# Substitutions in a minibinder for LptC

The starting design is a 63-residue minibinder directed at LptC from Bacteroidota, a periplasmic protein of the lipopolysaccharide export machinery. Every structure and binding effect described here is computed, and none is measured.

Target sequence: MTNVLLYKRLLKAVLLTGCFFVCACENDMHQVEALSKRTTAVEEALNVESYLSQGAVVKAKLIAPLMLRIQSDTPAYEFPKTLHVDFYNDSTQVESQLFARYGRYMQNQNKVLLQDSVIVFNIKGDTLRTNELWWDQNKGNFYTDKPVSIHKGHSDIINAIGMTATQDLEDINLFKIQPSTYLHVADSTLPE

Starting binder: MTDMERVLANAANSNSYIAIKKEKLDDGTMYKVEVEDFDEKIRYTLYFDLDGKLINAKISPID

This is the structural model for those sequences.
């Protein structure tokens, strides 16, 4: 009986002593937090002309007066002072052009966010106007869930909330059609 | 006239092809109207609600 009681007392003492040694790990967490904060930096480049490629094929040419390179775990490029983009077809010809007042290139996703006074036009003079547009470099398409205005063909003007389109503006899906939309196949402005 | 009626009337008097289908979609049952405009070489795929109001549109080229 006495030996069993002594064993239980020693086991309890070992468990209590072990718990106090765990507190030393908090100092390592503070060092990690400090290192994490020191890894973020921003670099500036002026008068940038960059080519965006996929699989050794040039997909776009980007021109901007200012580029900010954000060095972090998820690196990105920002264009806070306007940008212009030429989009190439498979024959390396410009099929459409874009202007925006702000852009953000997320290189790890091959996506560009475009904001503020976004205008896209193709060689036919079709236009897309919105305040926010995404470009998917892999798919070669544009999309938004925001209000958009499309001028297509000779006379069509379509106002919508939400869109997907090929970057040449030839294939367009428009959602939630809005007032002041004119379609020549209806030969009228569509009512509210 | 409804949006749908305007499209149908115009297509009947133009150089175009039209097809009409009633289709159940996630947002409810709609009329799907395809209009091929041979002069512009554009296909319109128009989705109308059951009241004939235009809800969604697709624009694509005719090959």

The binder's fourth strand lies alongside the target, with Ile55, Ala57 and Ile59 making backbone hydrogen bonds to the target's stretch from Ile172 to Ile177. Nearby, the binder's first helix and its sheet residues Val35, Asp37 and Tyr44 meet a short target helix, His184 to Ala186. Each mutant is made from, and compared with, the parent, meaning the best design so far.

## The pairing strand

The first mutant has proline in place of Ile59, which packs against the target's Lys152 and Ile158 and forms a backbone hydrogen bond with its Ile172. Does this enhance binding?

Prediction: No, it greatly reduces binding, and the parent is kept. The mutant cannot be placed reliably on the target. Proline lacks an amide hydrogen and restricts the backbone, so it probably disrupts strand pairing.

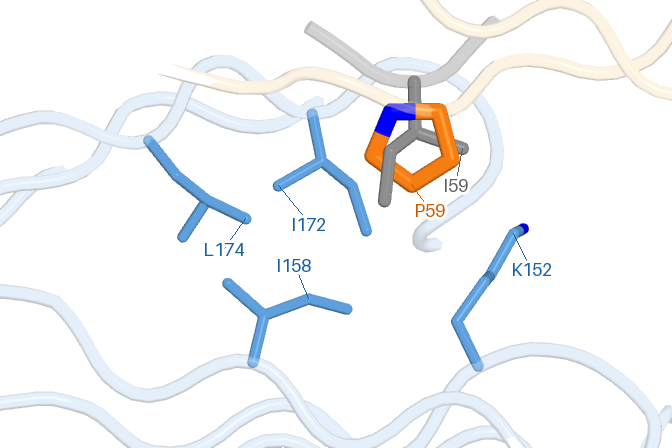
Proline (orange) in place of the binder's Ile59 (gray), laid onto the parent's pose, with target residues Lys152, Ile158, Ile172 and Leu174 (blue). Each close-up shows one of several predicted models, with close polar atoms joined by dashes; the text follows the consensus of the predictions, so the two can differ.

Does leucine in place of the same Ile59, beside the target's Lys152, Ile158 and Ile172, make a better binder?

Prediction: Yes, it does, and this mutant becomes the parent. Leu59 keeps the backbone bond and the packing on Lys152 but loses Ile158. The contacts do not explain the gain, though leucine's shape may fit this nonpolar patch more comfortably.

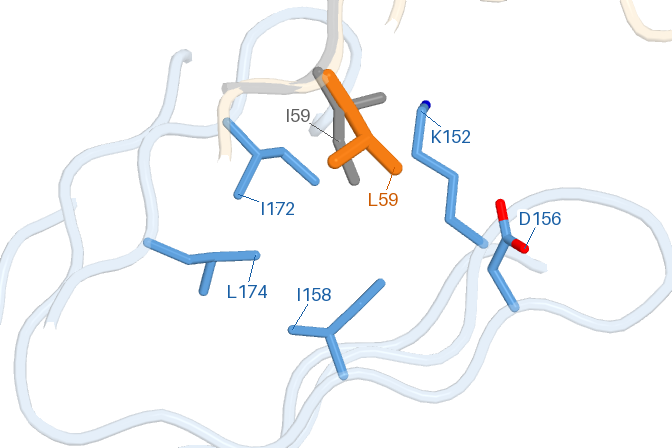
Leucine in place of the binder's Ile59, near the target's Lys152, Ile158 and Ile172.

The binder's Lys58 rests against the target's Asn173. How does serine in place of Lys58 affect the bound state?

Prediction: The bound state is strongly destabilised, so lysine stays. Ser58 hydrogen-bonds to Asn173 instead of packing on it, and the target's Ala186 trades contact with the binder's Asn10 for Arg6. A small polar group seems a poor replacement for a long side chain lying across the neighbouring strand.

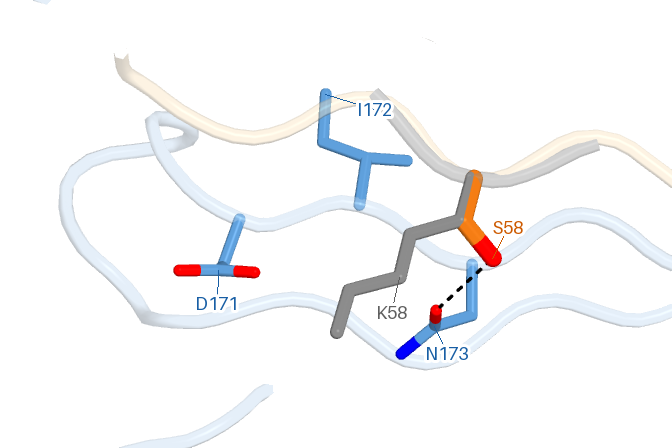
Serine in place of the binder's Lys58, facing the target's Asp171, Ile172 and Asn173.

Now put arginine in place of Lys58, the residue covering the target's Asn173. Does binding rise?

Prediction: Yes, it rises, and Arg58 is carried forward. It still packs on Asn173 and adds a salt bridge to the target's Asp171, while the binder's Arg6 gains one to the target's Glu192. Better coverage of the strand may help, but this mutant cannot separate the effect of shape from that of charge pairing.

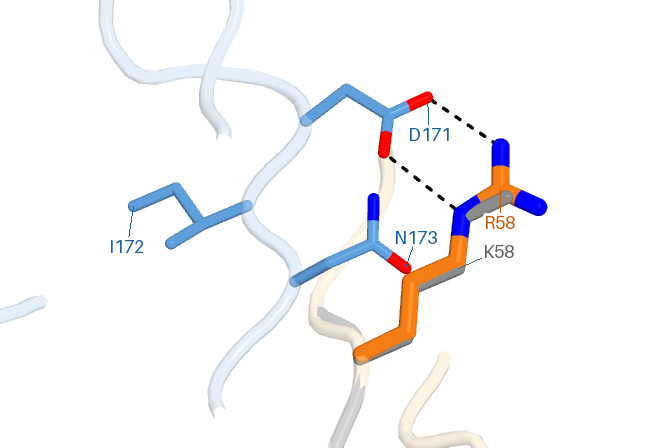
Arginine in place of the binder's Lys58, facing the target's Asp171, Ile172 and Asn173.

## The first strand and the target's short helix

Ile18, in the binder's first strand, has no lasting contact with the target. Does a mutant with glutamate in place of Ile18 outperform the parent?

Prediction: Yes, it outperforms the parent and replaces it. Glu18 makes no lasting contact either, but its neighbour Tyr17 now packs on the target's His184 and Val185 and hydrogen-bonds to the His184 backbone. The benefit is presumably indirect, perhaps through how this strand settles, and the new contacts need not be its cause.

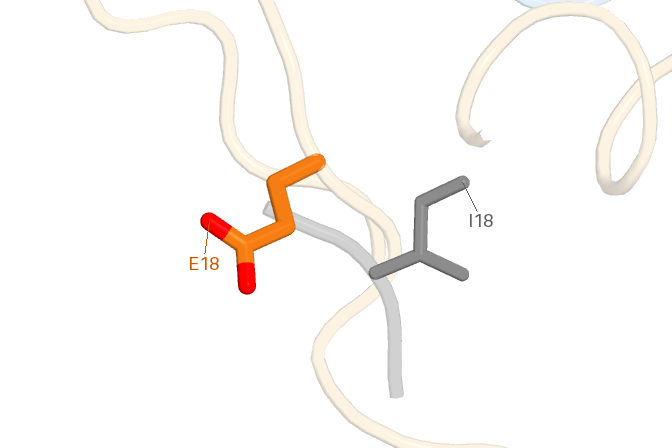
Glutamate in place of the binder's Ile18, with the earlier binder laid onto the new pose and no target residue near enough to show.

The next mutant has leucine in place of Tyr17, the ring that now lies on the target's His184 and Val185. Does it enhance binding?

Prediction: No, binding is essentially unaltered, and tyrosine stays. Leu17 touches only Val185, which in turn loses contact with the binder's Val35. The tyrosine's hold on His184 therefore looks dispensable, and is unlikely to be the whole explanation for the gain with Glu18.

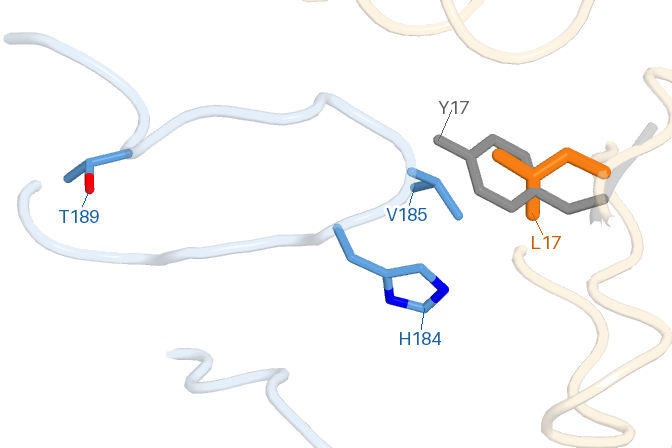
Leucine in place of the binder's Tyr17, near the target's His184, Val185 and Thr189.

## Across the sheet

The binder's Ile55 pairs through its backbone with the target's Lys176 and Ile177. Does valine in place of Ile55 make a better binder?

Prediction: No, it is much the same, and the parent stands. Val55 preserves the pairing, although the binder's Tyr17 loses its hydrogen bond to the target's His184. Both isoleucine and valine suit strands, which is probably enough where the backbone makes the contact.

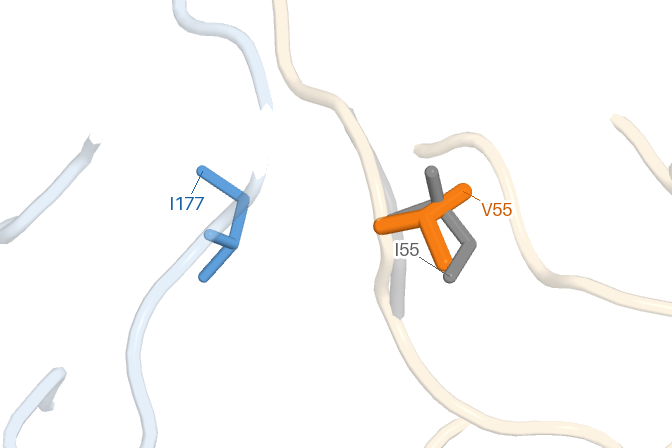
Valine in place of the binder's Ile55, beside the target's Ile177.

Ile42, in the binder's third strand, leans on the target's Lys152. What does valine in place of Ile42 do to the bound state?

Prediction: The bound state is about as stable as before, and Ile42 remains. Valine still reaches Lys152, so the missing carbon apparently contributes little.

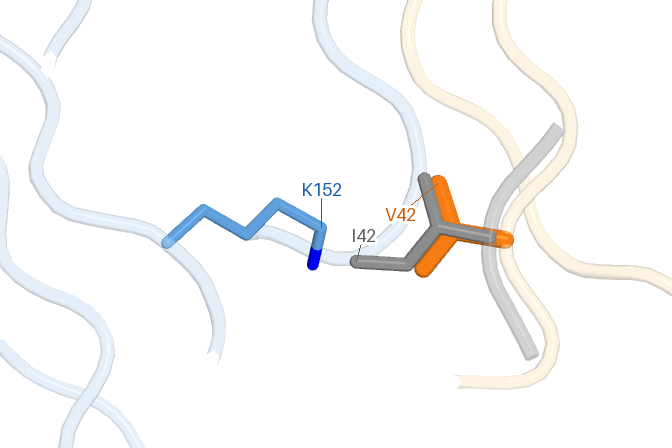
Valine in place of the binder's Ile42, beside the target's Lys152.

The binder's Tyr44 hydrogen-bonds to the target's Asp156 and packs against that residue, Leu183, His184 and Val185. Does binding rise with histidine in place of Tyr44?

Prediction: No, it stays flat, and Tyr44 is retained. His44 keeps the hydrogen bond but packs only on Val185. The binder's Glu40 also comes close to the like-charged Asp156, and its Pro61 leaves the target's Asp171. A smaller ring that still bonds to Asp156 and touches Val185 appears sufficient.

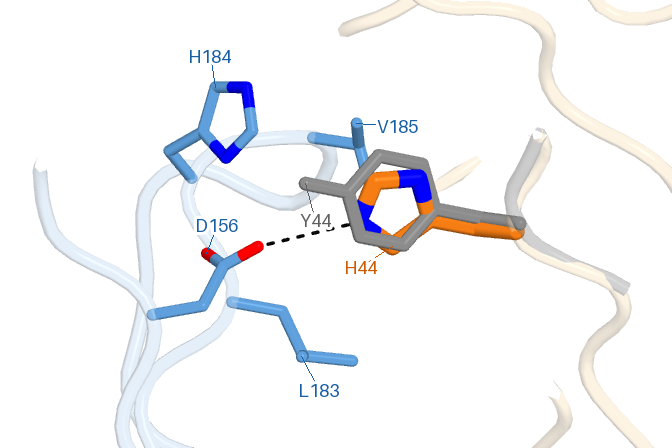
Histidine in place of the binder's Tyr44, among the target's Asp156, Leu183, His184 and Val185.

Return to the binder's contact with the target's Lys152. Does leucine in place of Ile42 let the mutant outperform the parent?

Prediction: No, they perform alike, so the parent is unchanged. Leu42 packs on Lys152, while the binder's Pro61 again loses the target's Asp171. All three aliphatic residues serve here, probably because resting against lysine's flexible carbon chain demands no exact shape.

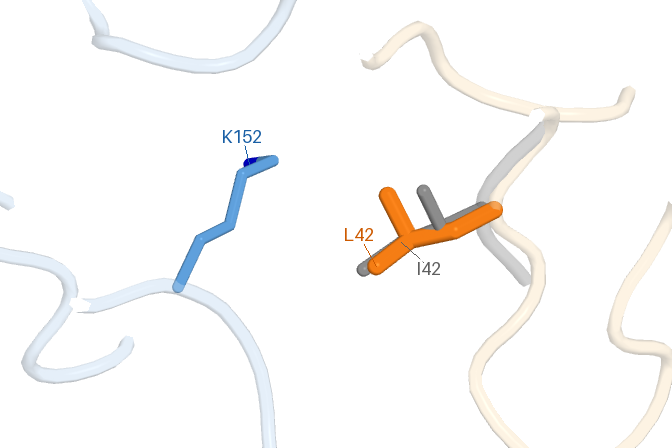
Leucine in place of the binder's Ile42, beside the target's Lys152.

## The pairing strand and the binder's helix

The binder's Leu59 packs on the target's Lys152 and pairs with its Ile172 backbone. Does asparagine in place of Leu59 enhance binding?

Prediction: No, it reduces binding sharply, and leucine stays. No dependable bound arrangement emerges. Asparagine is near leucine in size and keeps the amide hydrogen that proline lacks, but it is polar and less suited to strands. The position seems to need both a nonpolar side chain and a backbone able to pair.

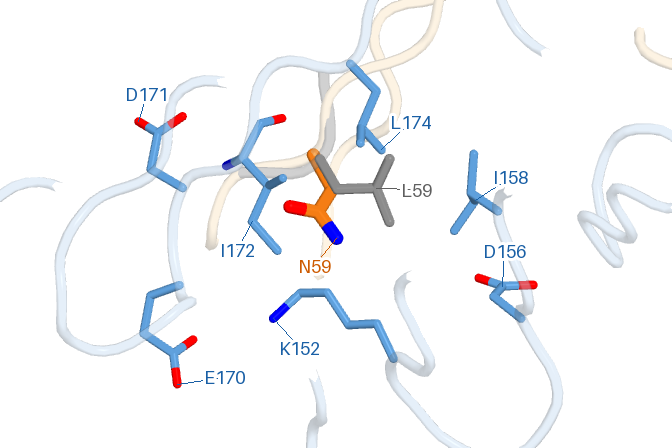
Asparagine in place of the binder's Leu59, laid onto the parent's pose near the target's Lys152, Ile158, Ile172 and Leu174.

Val7, on the binder's first helix, touches the target's Ala186. Does threonine in place of Val7 make a better binder?

Prediction: No, it is no different, and Val7 is kept. Thr7 touches Ala186 too. The two residues have nearly the same shape, and this small contact apparently tolerates a hydroxyl group.

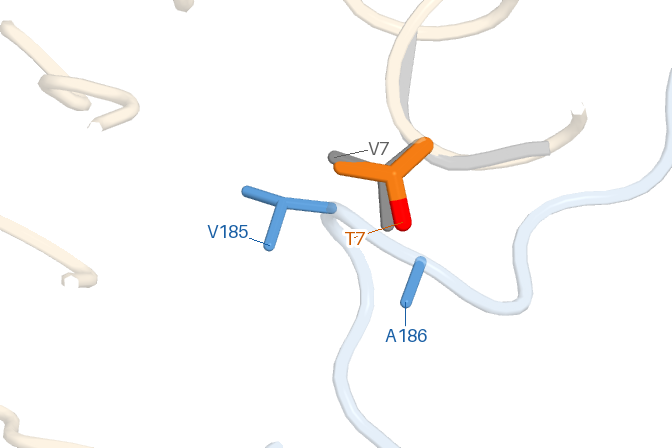
Threonine in place of the binder's Val7, near the target's Val185 and Ala186.

The binder's Arg58 forms a salt bridge with the target's Asp171 and lies across its Asn173. How does methionine in place of Arg58 affect the bound state?

Prediction: Its stability is largely unaltered, and arginine remains. Met58 packs on Asn173 without a salt bridge, and the binder's Pro61 shifts from the target's Asp171 to Glu170. Since methionine matches arginine and serine falls well short of lysine, length and packing probably matter more than charge.

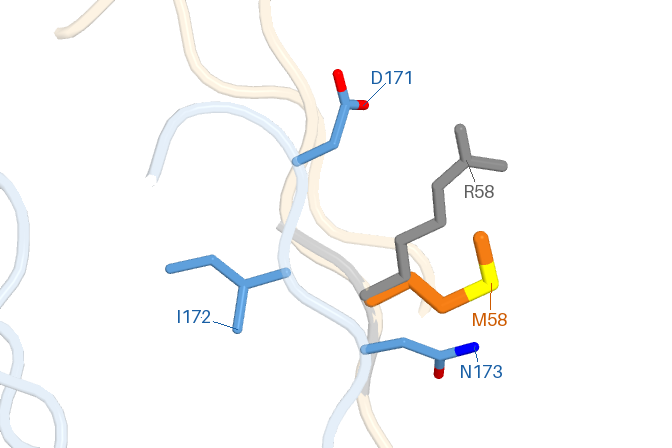
Methionine in place of the binder's Arg58, facing the target's Asp171, Ile172 and Asn173.

## The facing loops

Glu40, in a binder loop, packs on the target's Gly153 and His154 and hydrogen-bonds to both the backbone and side chain of His154. Does binding rise with aspartate in place of Glu40?

Prediction: No, it holds level, and Glu40 stays. The shorter Asp40 only grazes the target's Gly153, His154 and His184. The lost hydrogen bonds seem to be worth little, perhaps because water can replace them.

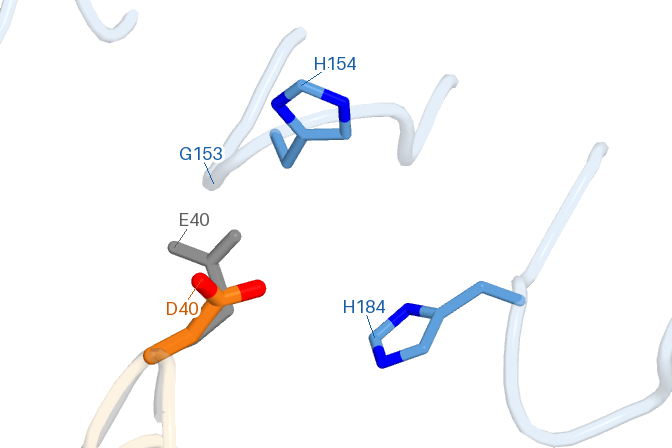
Aspartate in place of the binder's Glu40, near the target's Gly153, His154 and His184.

Does a mutant with glutamine in place of Glu40, opposite the target's Gly153 and His154, outperform the parent?

Prediction: No, the two are comparable, and the parent is kept. Gln40 packs on His154, bonds to its backbone and adds a hydrogen bond to the target's His184. Neither the negative charge nor the full length of glutamate appears necessary.

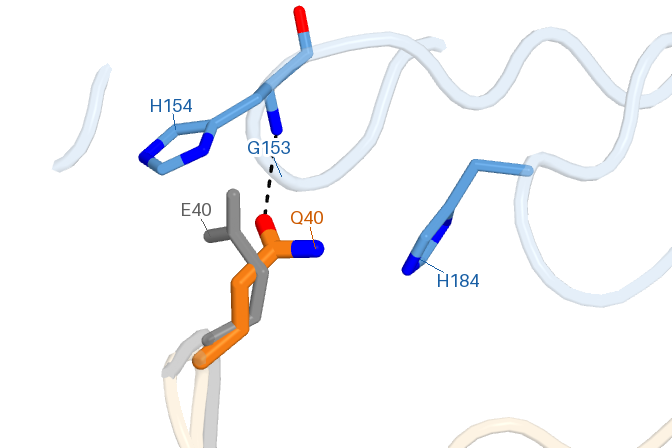
Glutamine in place of the binder's Glu40, near the target's Gly153, His154 and His184.

## The complex as a whole

The best design has glutamate in place of Ile18, arginine in place of Lys58 and leucine in place of Ile59. It is predicted to bind far better than the starting design, with a confidently modelled interface.

Final binder: MTDMERVLANAANSNSYEAIKKEKLDDGTMYKVEVEDFDEKIRYTLYFDLDGKLINARLSPID

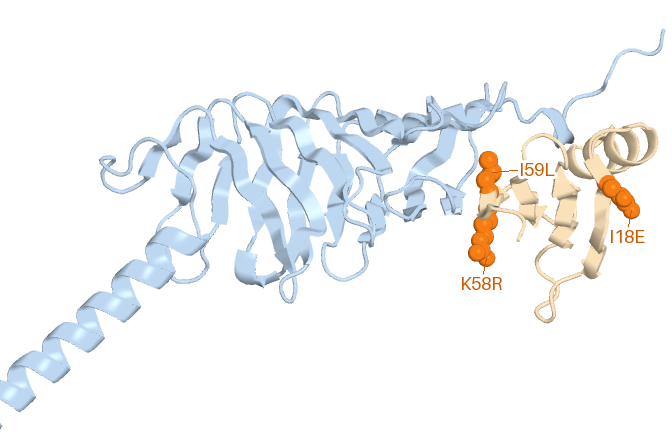
The final complex, with the target in pale blue, the binder in pale orange and the side chains that differ from the start as orange spheres.

The predictions favor a binder whose fourth strand pairs with the target from Ile172 to Ile177, through the backbones of positions 55, 57 and 59. Position 59 does best with leucine against the target's Lys152. Position 58 wants a long side chain over the target's Asn173, with arginine and methionine performing alike. Glutamate is preferred to isoleucine at position 18, although it makes no steady contact.

The other binder positions tested allow some choice: valine or threonine at 7, tyrosine or leucine at 17, glutamate, aspartate or glutamine at 40, an aliphatic residue at 42, tyrosine or histidine at 44, and isoleucine or valine at 55. The substitutions to avoid, according to the predictions, all lie on the pairing strand: proline or asparagine at 59, and serine at 58.